Nanobody design against a Phyllobacteriaceae GAF domain-containing protein

The target was a GAF domain-containing protein from Phyllobacteriaceae, possibly a single domain of it.

Target sequence: MTMKLSGHDVDLDEPATVYEDRFTPGLFFSHLSQAIRYVACIPIGKQSGSVSIVSQSGLQFGVAEINVLHDHLLRSRAAKANPTAF

Starting nanobody (VHH): EVQLVESGGGLVRAGGSLRLSCAASLRDPDDIILLMGWFRQDPGKEREFVAAIIPITGRTSYPDSVKGRFTISKDNARNAVYLQMNNLKPEDTAVYYCAVLGNSRGRAEDVEYWGQGTQVTVSS

Structure prediction before any mutation:
């Protein structure tokens, strides 16, 4: 599954690594979509402003990009769950 | 798609303990459970957040009303979570629901999948 963000094609199915801050070892995910969803699970107030995701293709996503991608995932799941909805 | 099966509810005296269990079944091998937890509900009220865990890291979250008394834990081999409830109070009487959450806000509308619920009754 791909989408565009800031002029780049983003492959949500490629592997990616979450860095919760500059001092925490990365968490590997088989799919970028999983990495994005994982960041959404971190409690508000415990999430570092330096959280990032690095895709296998080398794209980097900060908080703002992660939020946009997460919102897209939520809409895509809703559309998939009711594909006949206008 | 996720199915959740709860067990372990019952009647207990105030000050007592109960342990709830919730087993998850995943149909899609590409799905993973990123956030699991428990909610509870009094009759006529909205479901209230009780506990959550991120199975991958073991990171947990609790509201102040249960912090220090309740402990959520995981068994990743069984896709299961447990809620150990200690020092139970009559106010803890509710139907307890296992849940898979889509985010960390602790709101019932953000729950992706619910269990059937298990009754916990705490008598004086």

The target site comprised helical residues between Q34 and A81, a strand from L27 to F29, and loop residues E20, I42 and P43. All structures and binding changes here were computed predictions, not observations. Each candidate was built on the best design so far, called the parent sequence. Mutations always refer to the nanobody, which is numbered sequentially along its chain.

The first candidate combined D30S in CDR1, I56V in CDR2 and N103G in CDR3. The starting nanobody had no reliable pose, so the old residues had no assignable contacts. The candidate was predicted to be a weaker hit than the parent sequence. It also lacked a pose, leaving the decline unexplained.

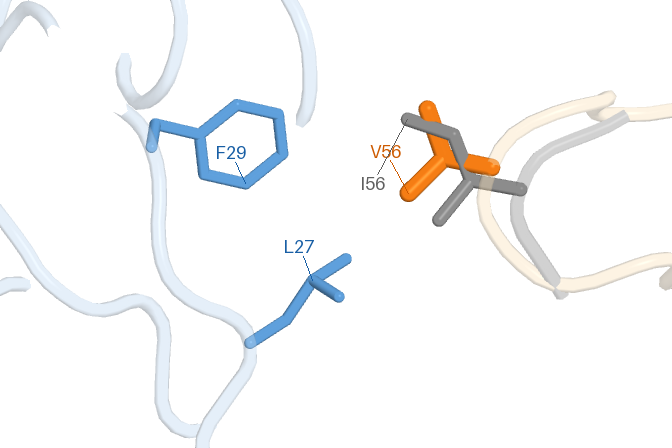
I56V near target L27 and F29, with the old side chain gray, the new one orange and target residues blue. The close-ups each come from a single predicted structure, whose polar contacts are dashed; only those that persist from model to model count as bonds in the text.

I54V and T57L in CDR2 came with E112T in CDR3, again without known contacts. The predicted result was a regression from the parent sequence. No dependable pose emerged, and the starting sequence stayed.

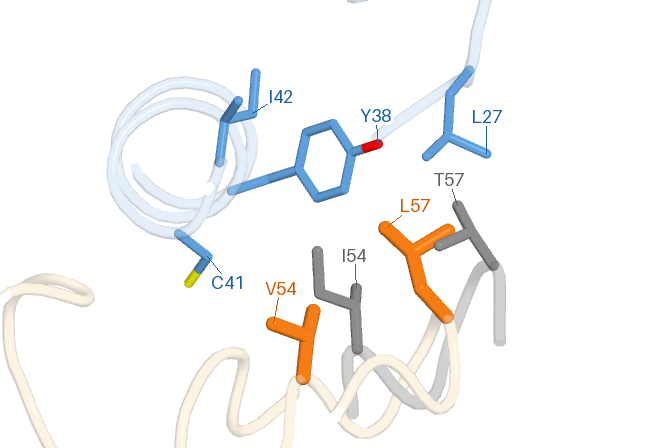
T57L and I54V near target L27, Y38, C41 and I42.

R59Y replaced a CDR2 arginine whose partners were likewise unknown. Prediction placed it above the parent sequence, and it was kept. A pose appeared in which Y59 hydrogen-bonded to target E20 and packed against E20, P43 and K46. A neutral ring may have sat more easily beside that lysine than a positive charge did in this background.

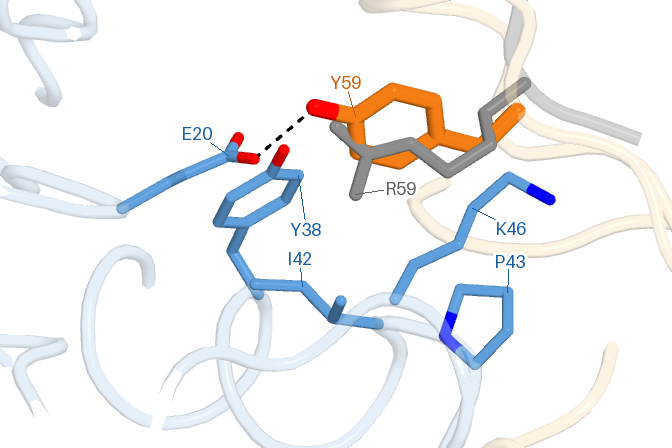
R59Y near target E20, P43 and K46.

The next candidate carried L34I, L35K and T57V. In CDR1, L34 had rested on target R37 and Y38, and L35 on C41; T57 lay against target Y38. For predicted binding, the set was strongly beneficial and was carried forward. I34 additionally reached target C41, K35 hydrogen-bonded to the C41 backbone, and V57 stayed on Y38. Nanobody D30 gained a backbone hydrogen bond to target Q34 and D31 a salt bridge to target R37, while S104 lost its contacts with target C41 and I42. Firmer CDR1 anchoring on the helix probably helped, though no mutation could be credited alone.

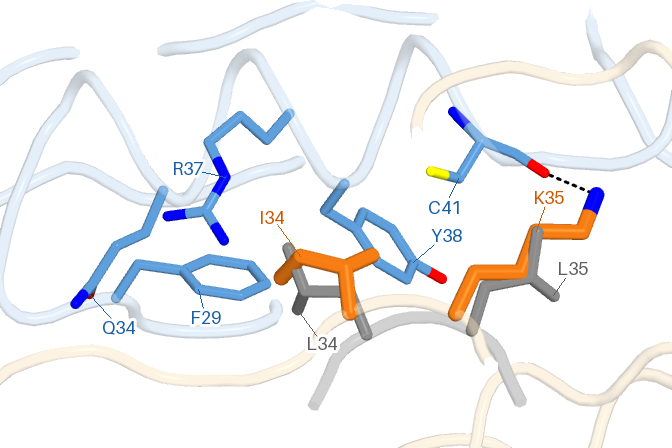
L34I and L35K near target R37, Y38 and C41.

I56R, Y59R and N103H followed. I56 had packed on target L27, F29 and Y38, Y59 spanned target E20, I42, P43 and K46, and N103 grazed target A40 and C41. Benchmarked against the parent sequence, the variant ranked higher for predicted binding and replaced it. R56 kept only L27 of its packing partners but hydrogen-bonded to the target F28 backbone. The restored R59 formed a salt bridge with target E20, and H103 remained marginal. Nanobody Y113 gained a hydrogen bond to target R77, while V57 left target Y38. The polar links plausibly outweighed the lost packing.

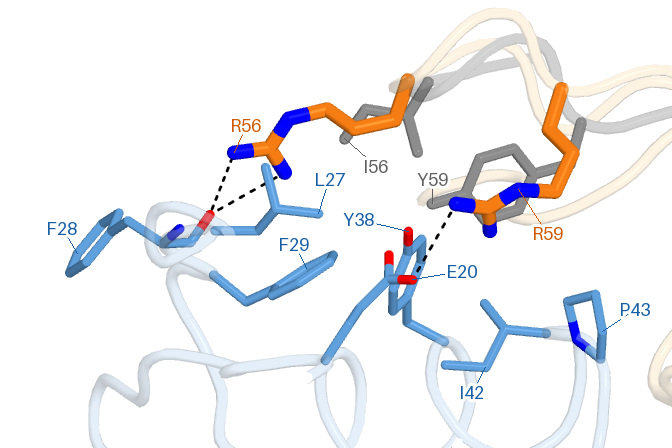
Y59R and I56R near target E20, L27, F28 and P43.

G102T added a side chain where CDR3 brushed target A40, C41 and H70. This nanobody was a far weaker predicted hit than the parent sequence and had no reliable pose. Threonine, which branches close to the backbone, may have strained this version of the loop.

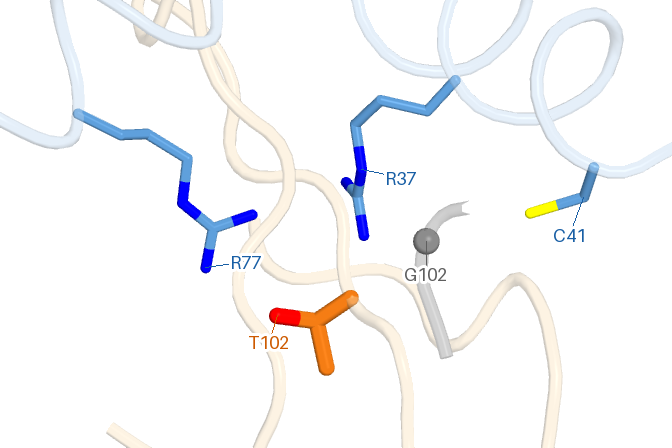
G102T overlaid on the earlier pose, near target R37, C41 and R77.

G102Y changed the same glycine, alongside S104A and R105E. S104 had shared a backbone hydrogen bond with target A40, and R105 had no stable partner. The computed result was an improvement on the parent sequence, and all three were adopted. Y102 packed on target L74, and its backbone bonded to H70. A104 kept the bond to target A40 and packed on P43 and I44, with E105 also against I44. V57 returned to target Y38, while I54 lost target I42 and Y113 lost target R77. Broader nonpolar contact by CDR3 was a likely reason for the joint gain.

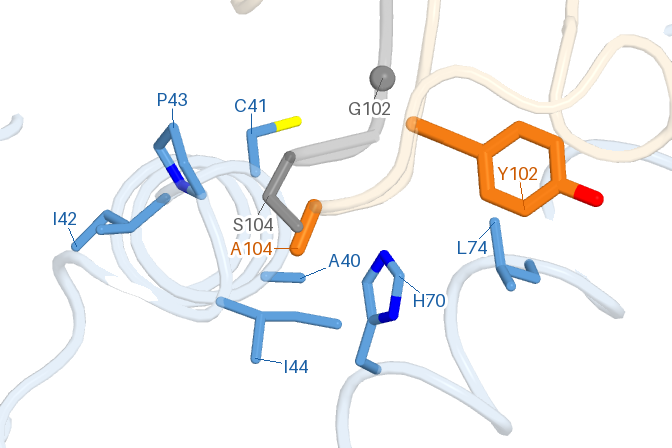
S104A and G102Y near target A40, P43, I44, H70 and L74.

P55T, Y102T and A108E were tried together. Only Y102 had steady partners, target H70 and L74. Prediction put the candidate about level with the parent sequence, which was retained. T102 preserved both contacts, and T55 and E108 made no lasting ones. H103 gained packing on target H70, perhaps offsetting the loss of I54 packing on target C41 and of an R59 hydrogen bond to target Y38.

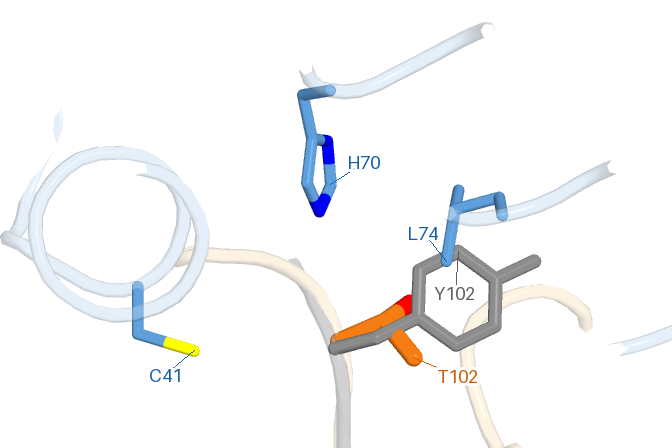
Y102T near target C41, H70 and L74.

Y102T was then tested alone, removing the ring beside target L74. For predicted binding it was severely detrimental, and no credible pose remained. Lost ring packing may have contributed, but the contacts did not explain why threonine had been tolerated alongside P55T and A108E.

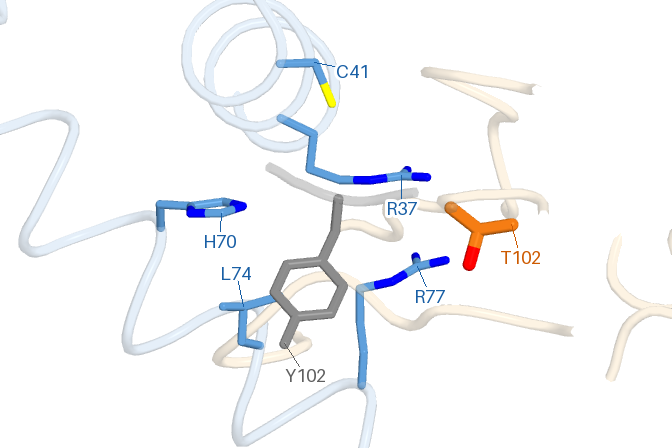
Y102T overlaid on the earlier pose, near target H70, L74 and R77.

I34V shortened the side chain lying on target R37, Y38 and C41. The variant ranked far below the parent sequence for predicted binding. Valine touched the same residues, so the contacts alone did not account for the drop. With one carbon fewer, it may have filled the space less snugly.

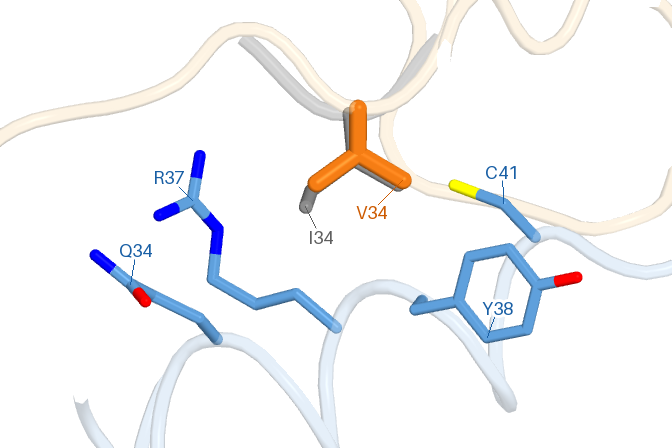
I34V near target R37, Y38 and C41.

A108E put a charge at a CDR3 position with no steady target contact. The candidate was a comparable predicted hit to the parent sequence and was not adopted. Glutamate found no partner either, suggesting that the position lay outside the interface.

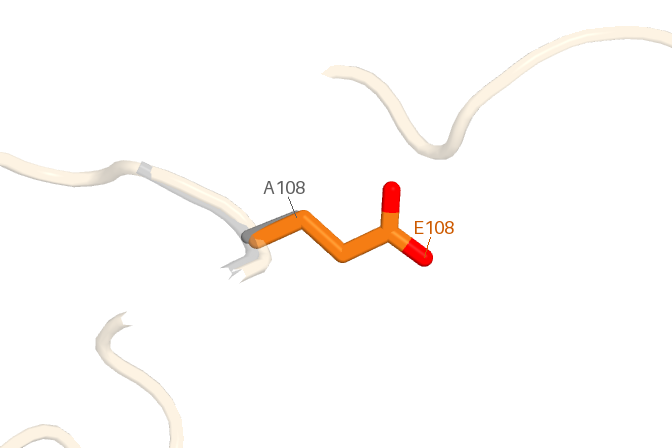
A108E, with no target residue close enough to draw.

R56F replaced the arginine bonded to the target F28 backbone. The prediction was a regression from the parent sequence. Phenylalanine packed on target L27 and F29 but could not supply that hydrogen bond. Despite its hydrophobic side chains, this strand seemed to favor a donor that could reach its backbone.

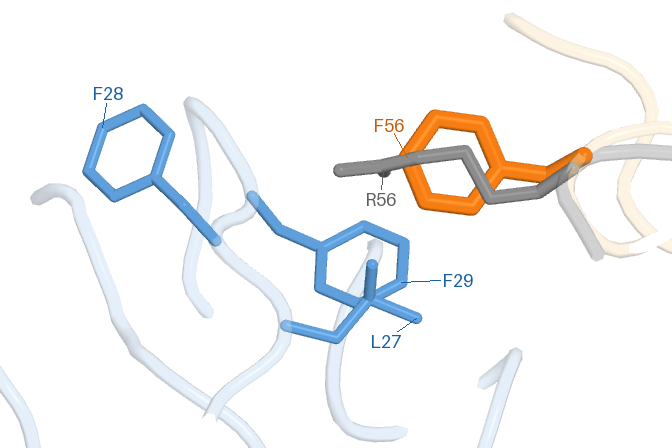
R56F near target L27, F28 and F29.

D30H, I34V and I54W came next. D30 had skimmed target Q34, I34 sat on the target helix, and I54 packed on target Y38 and C41. Modelling placed the set far below the parent sequence, without a reliable pose. I34V had already been costly alone, and the bulky tryptophan may have added crowding.

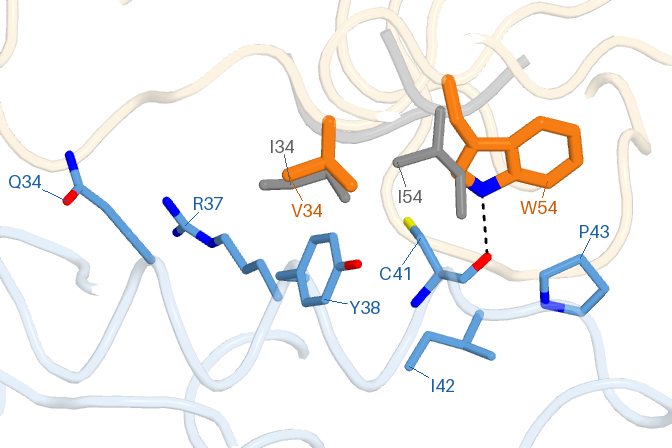
I34V and I54W near target R37, Y38 and C41.

Another candidate joined D30E, V57M and R59P. D30 was peripheral and V57 lay on target Y38. R59 paired with target E20, hydrogen-bonded to Y38 and packed on P43 and the like-charged K46. For predicted binding the combination was highly detrimental, and the pose was lost. Proline could make neither polar link and may have distorted the backbone, though its effect was not isolated.

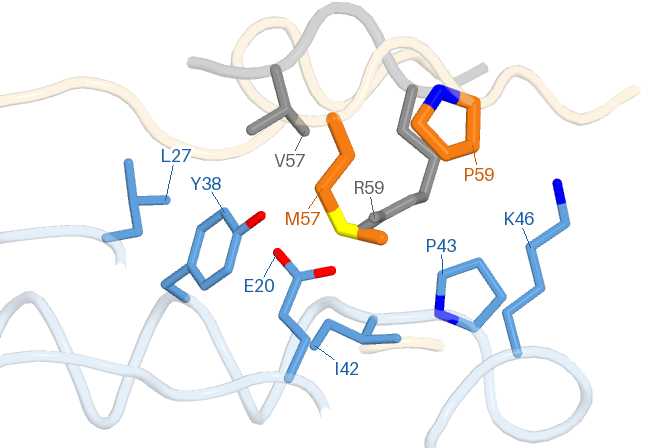
R59P and V57M near target E20, Y38, P43 and K46.

I34Q, R56I and R59K altered the residues contacting target R37, Y38 and C41, the F28 backbone, and E20, respectively. Against the parent sequence, the variant ranked much lower for predicted binding and could not be placed reliably. Lysine preserved the charge, but glutamine made a packing position polar and isoleucine removed a hydrogen bond donor; either might have hurt.

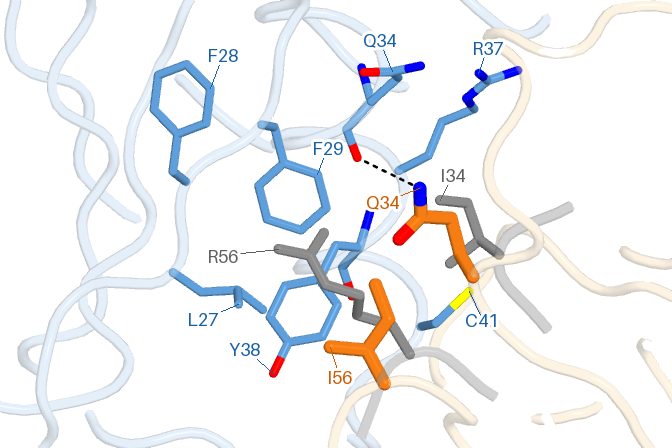
I34Q and R56I near target F28, R37, Y38 and C41.

I34L, Y102P and E105R changed the helix contact at I34, the Y102 links to target H70 and L74, and the E105 packing on target I44. This was a far weaker predicted hit than the parent sequence, with no settled pose. Proline lacks a backbone NH and may have reshaped CDR3, although the two reversions could also have contributed.

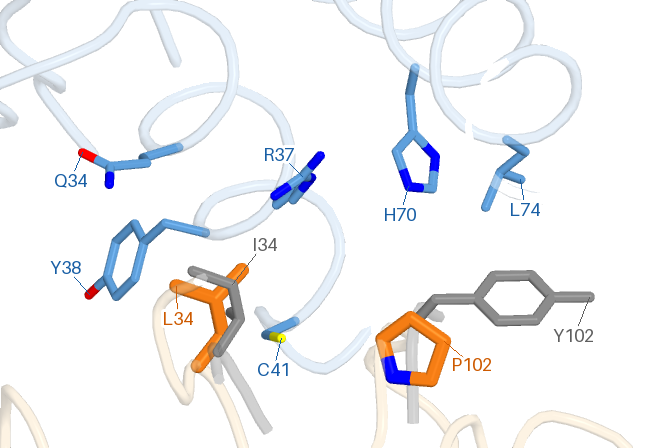
I34L and Y102P near target R37, Y38, H70 and L74.

K35W, L101M and Y102M were combined. K35 had bonded to the target C41 backbone, L101 just reached C41, and Y102 lay on target L74. The computed result was a large regression from the parent sequence, leaving no trustworthy pose. Swapping the slender lysine for a rigid ring was one possible cause.

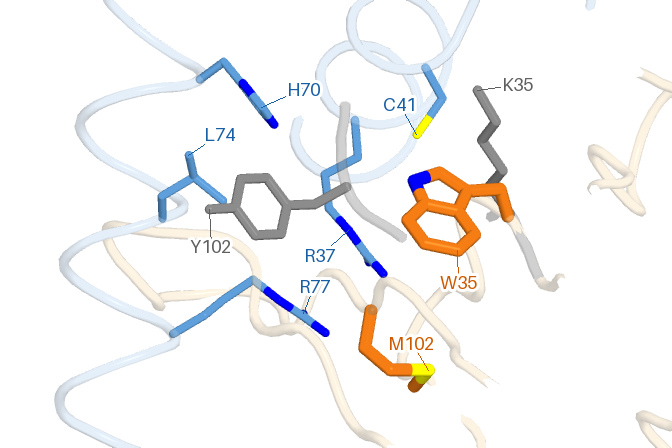
K35W and Y102M overlaid on the earlier pose, near target C41, H70 and L74.

I34L, R56I and A104S restored starting residues at positions contacting the target helix, the F28 backbone, and A40, P43 and I44, respectively. Prediction placed the set far below the parent sequence, with no dependable pose. Each reversed part of an earlier gain, so the loss may have been cumulative.

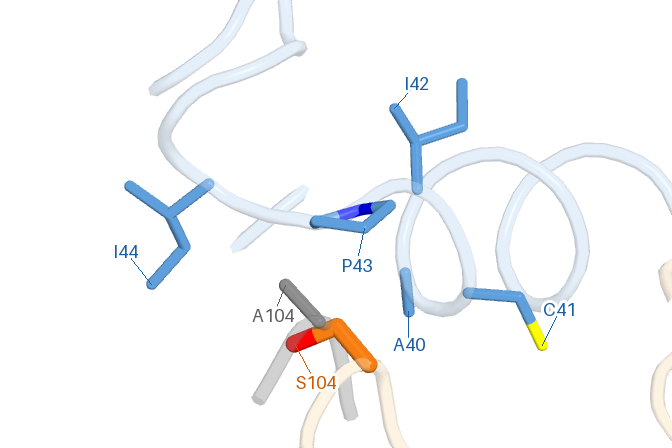
A104S near target A40, P43 and I44.

D31Q, Y102I and A104M were tested together. D31 had salt bridges to target R37 and R77, Y102 contacted target H70 and L74, and A104 nestled against target P43 and I44. For predicted binding the set was strongly detrimental, and no pose held. Neutralizing D31 or overfilling the space at 104 could have been responsible, as could losing the tyrosine.

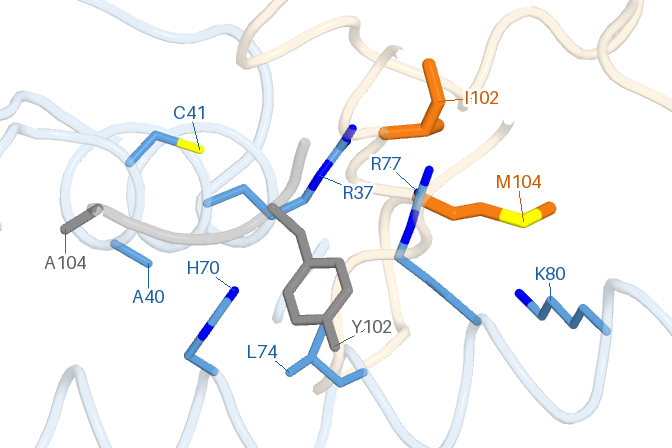
A104M and Y102I overlaid on the earlier pose, near target A40, H70 and L74.

The best design overall was the candidate that introduced G102Y, S104A and R105E, and it also carried L34I, L35K, I56R, T57V and N103H. It had a confident modelled interface and far better predicted binding than the start.

Final sequence: EVQLVESGGGLVRAGGSLRLSCAASLRDPDDIIIKMGWFRQDPGKEREFVAAIIPRVGRTSYPDSVKGRFTISKDNARNAVYLQMNNLKPEDTAVYYCAVLYHAEGRAEDVEYWGQGTQVTVSS

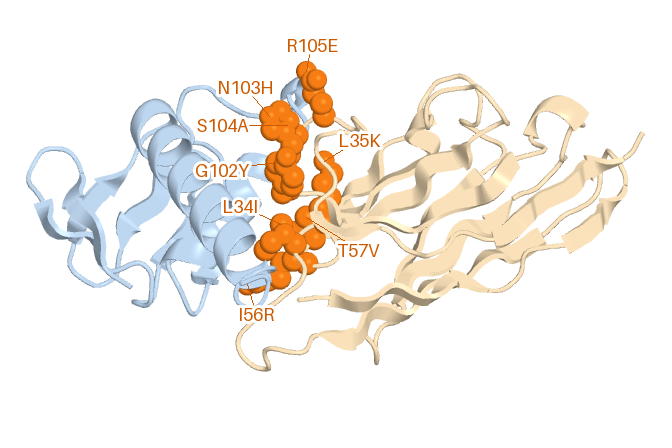
The final complex, with the target pale blue, the nanobody pale orange and side chains differing from the start as orange spheres.

The predictions favored close hydrophobic packing on target R37, Y38 and C41, supplied by nanobody I34, I54 and V57, with I32 on target Q34. Around that core they favored acidic residues facing the target's arginines (D31 to R37 and R77, E112 to R77) and long hydrogen bond donors reaching its backbone (K35 to C41, R56 to F28). Position 59 preferred tyrosine at first, but arginine paired with target E20 in the best design. In CDR3, the favored arrangement was tyrosine at 102 against target L74 and a small residue at 104 beside target A40, P43 and I44.

The clearest mutations to avoid were valine at 34, phenylalanine at 56 and threonine alone at 102. Proline at 59 or 102 and bulkier residues at 35, 54 or 104 were disfavored only in combinations, so those warnings were less certain.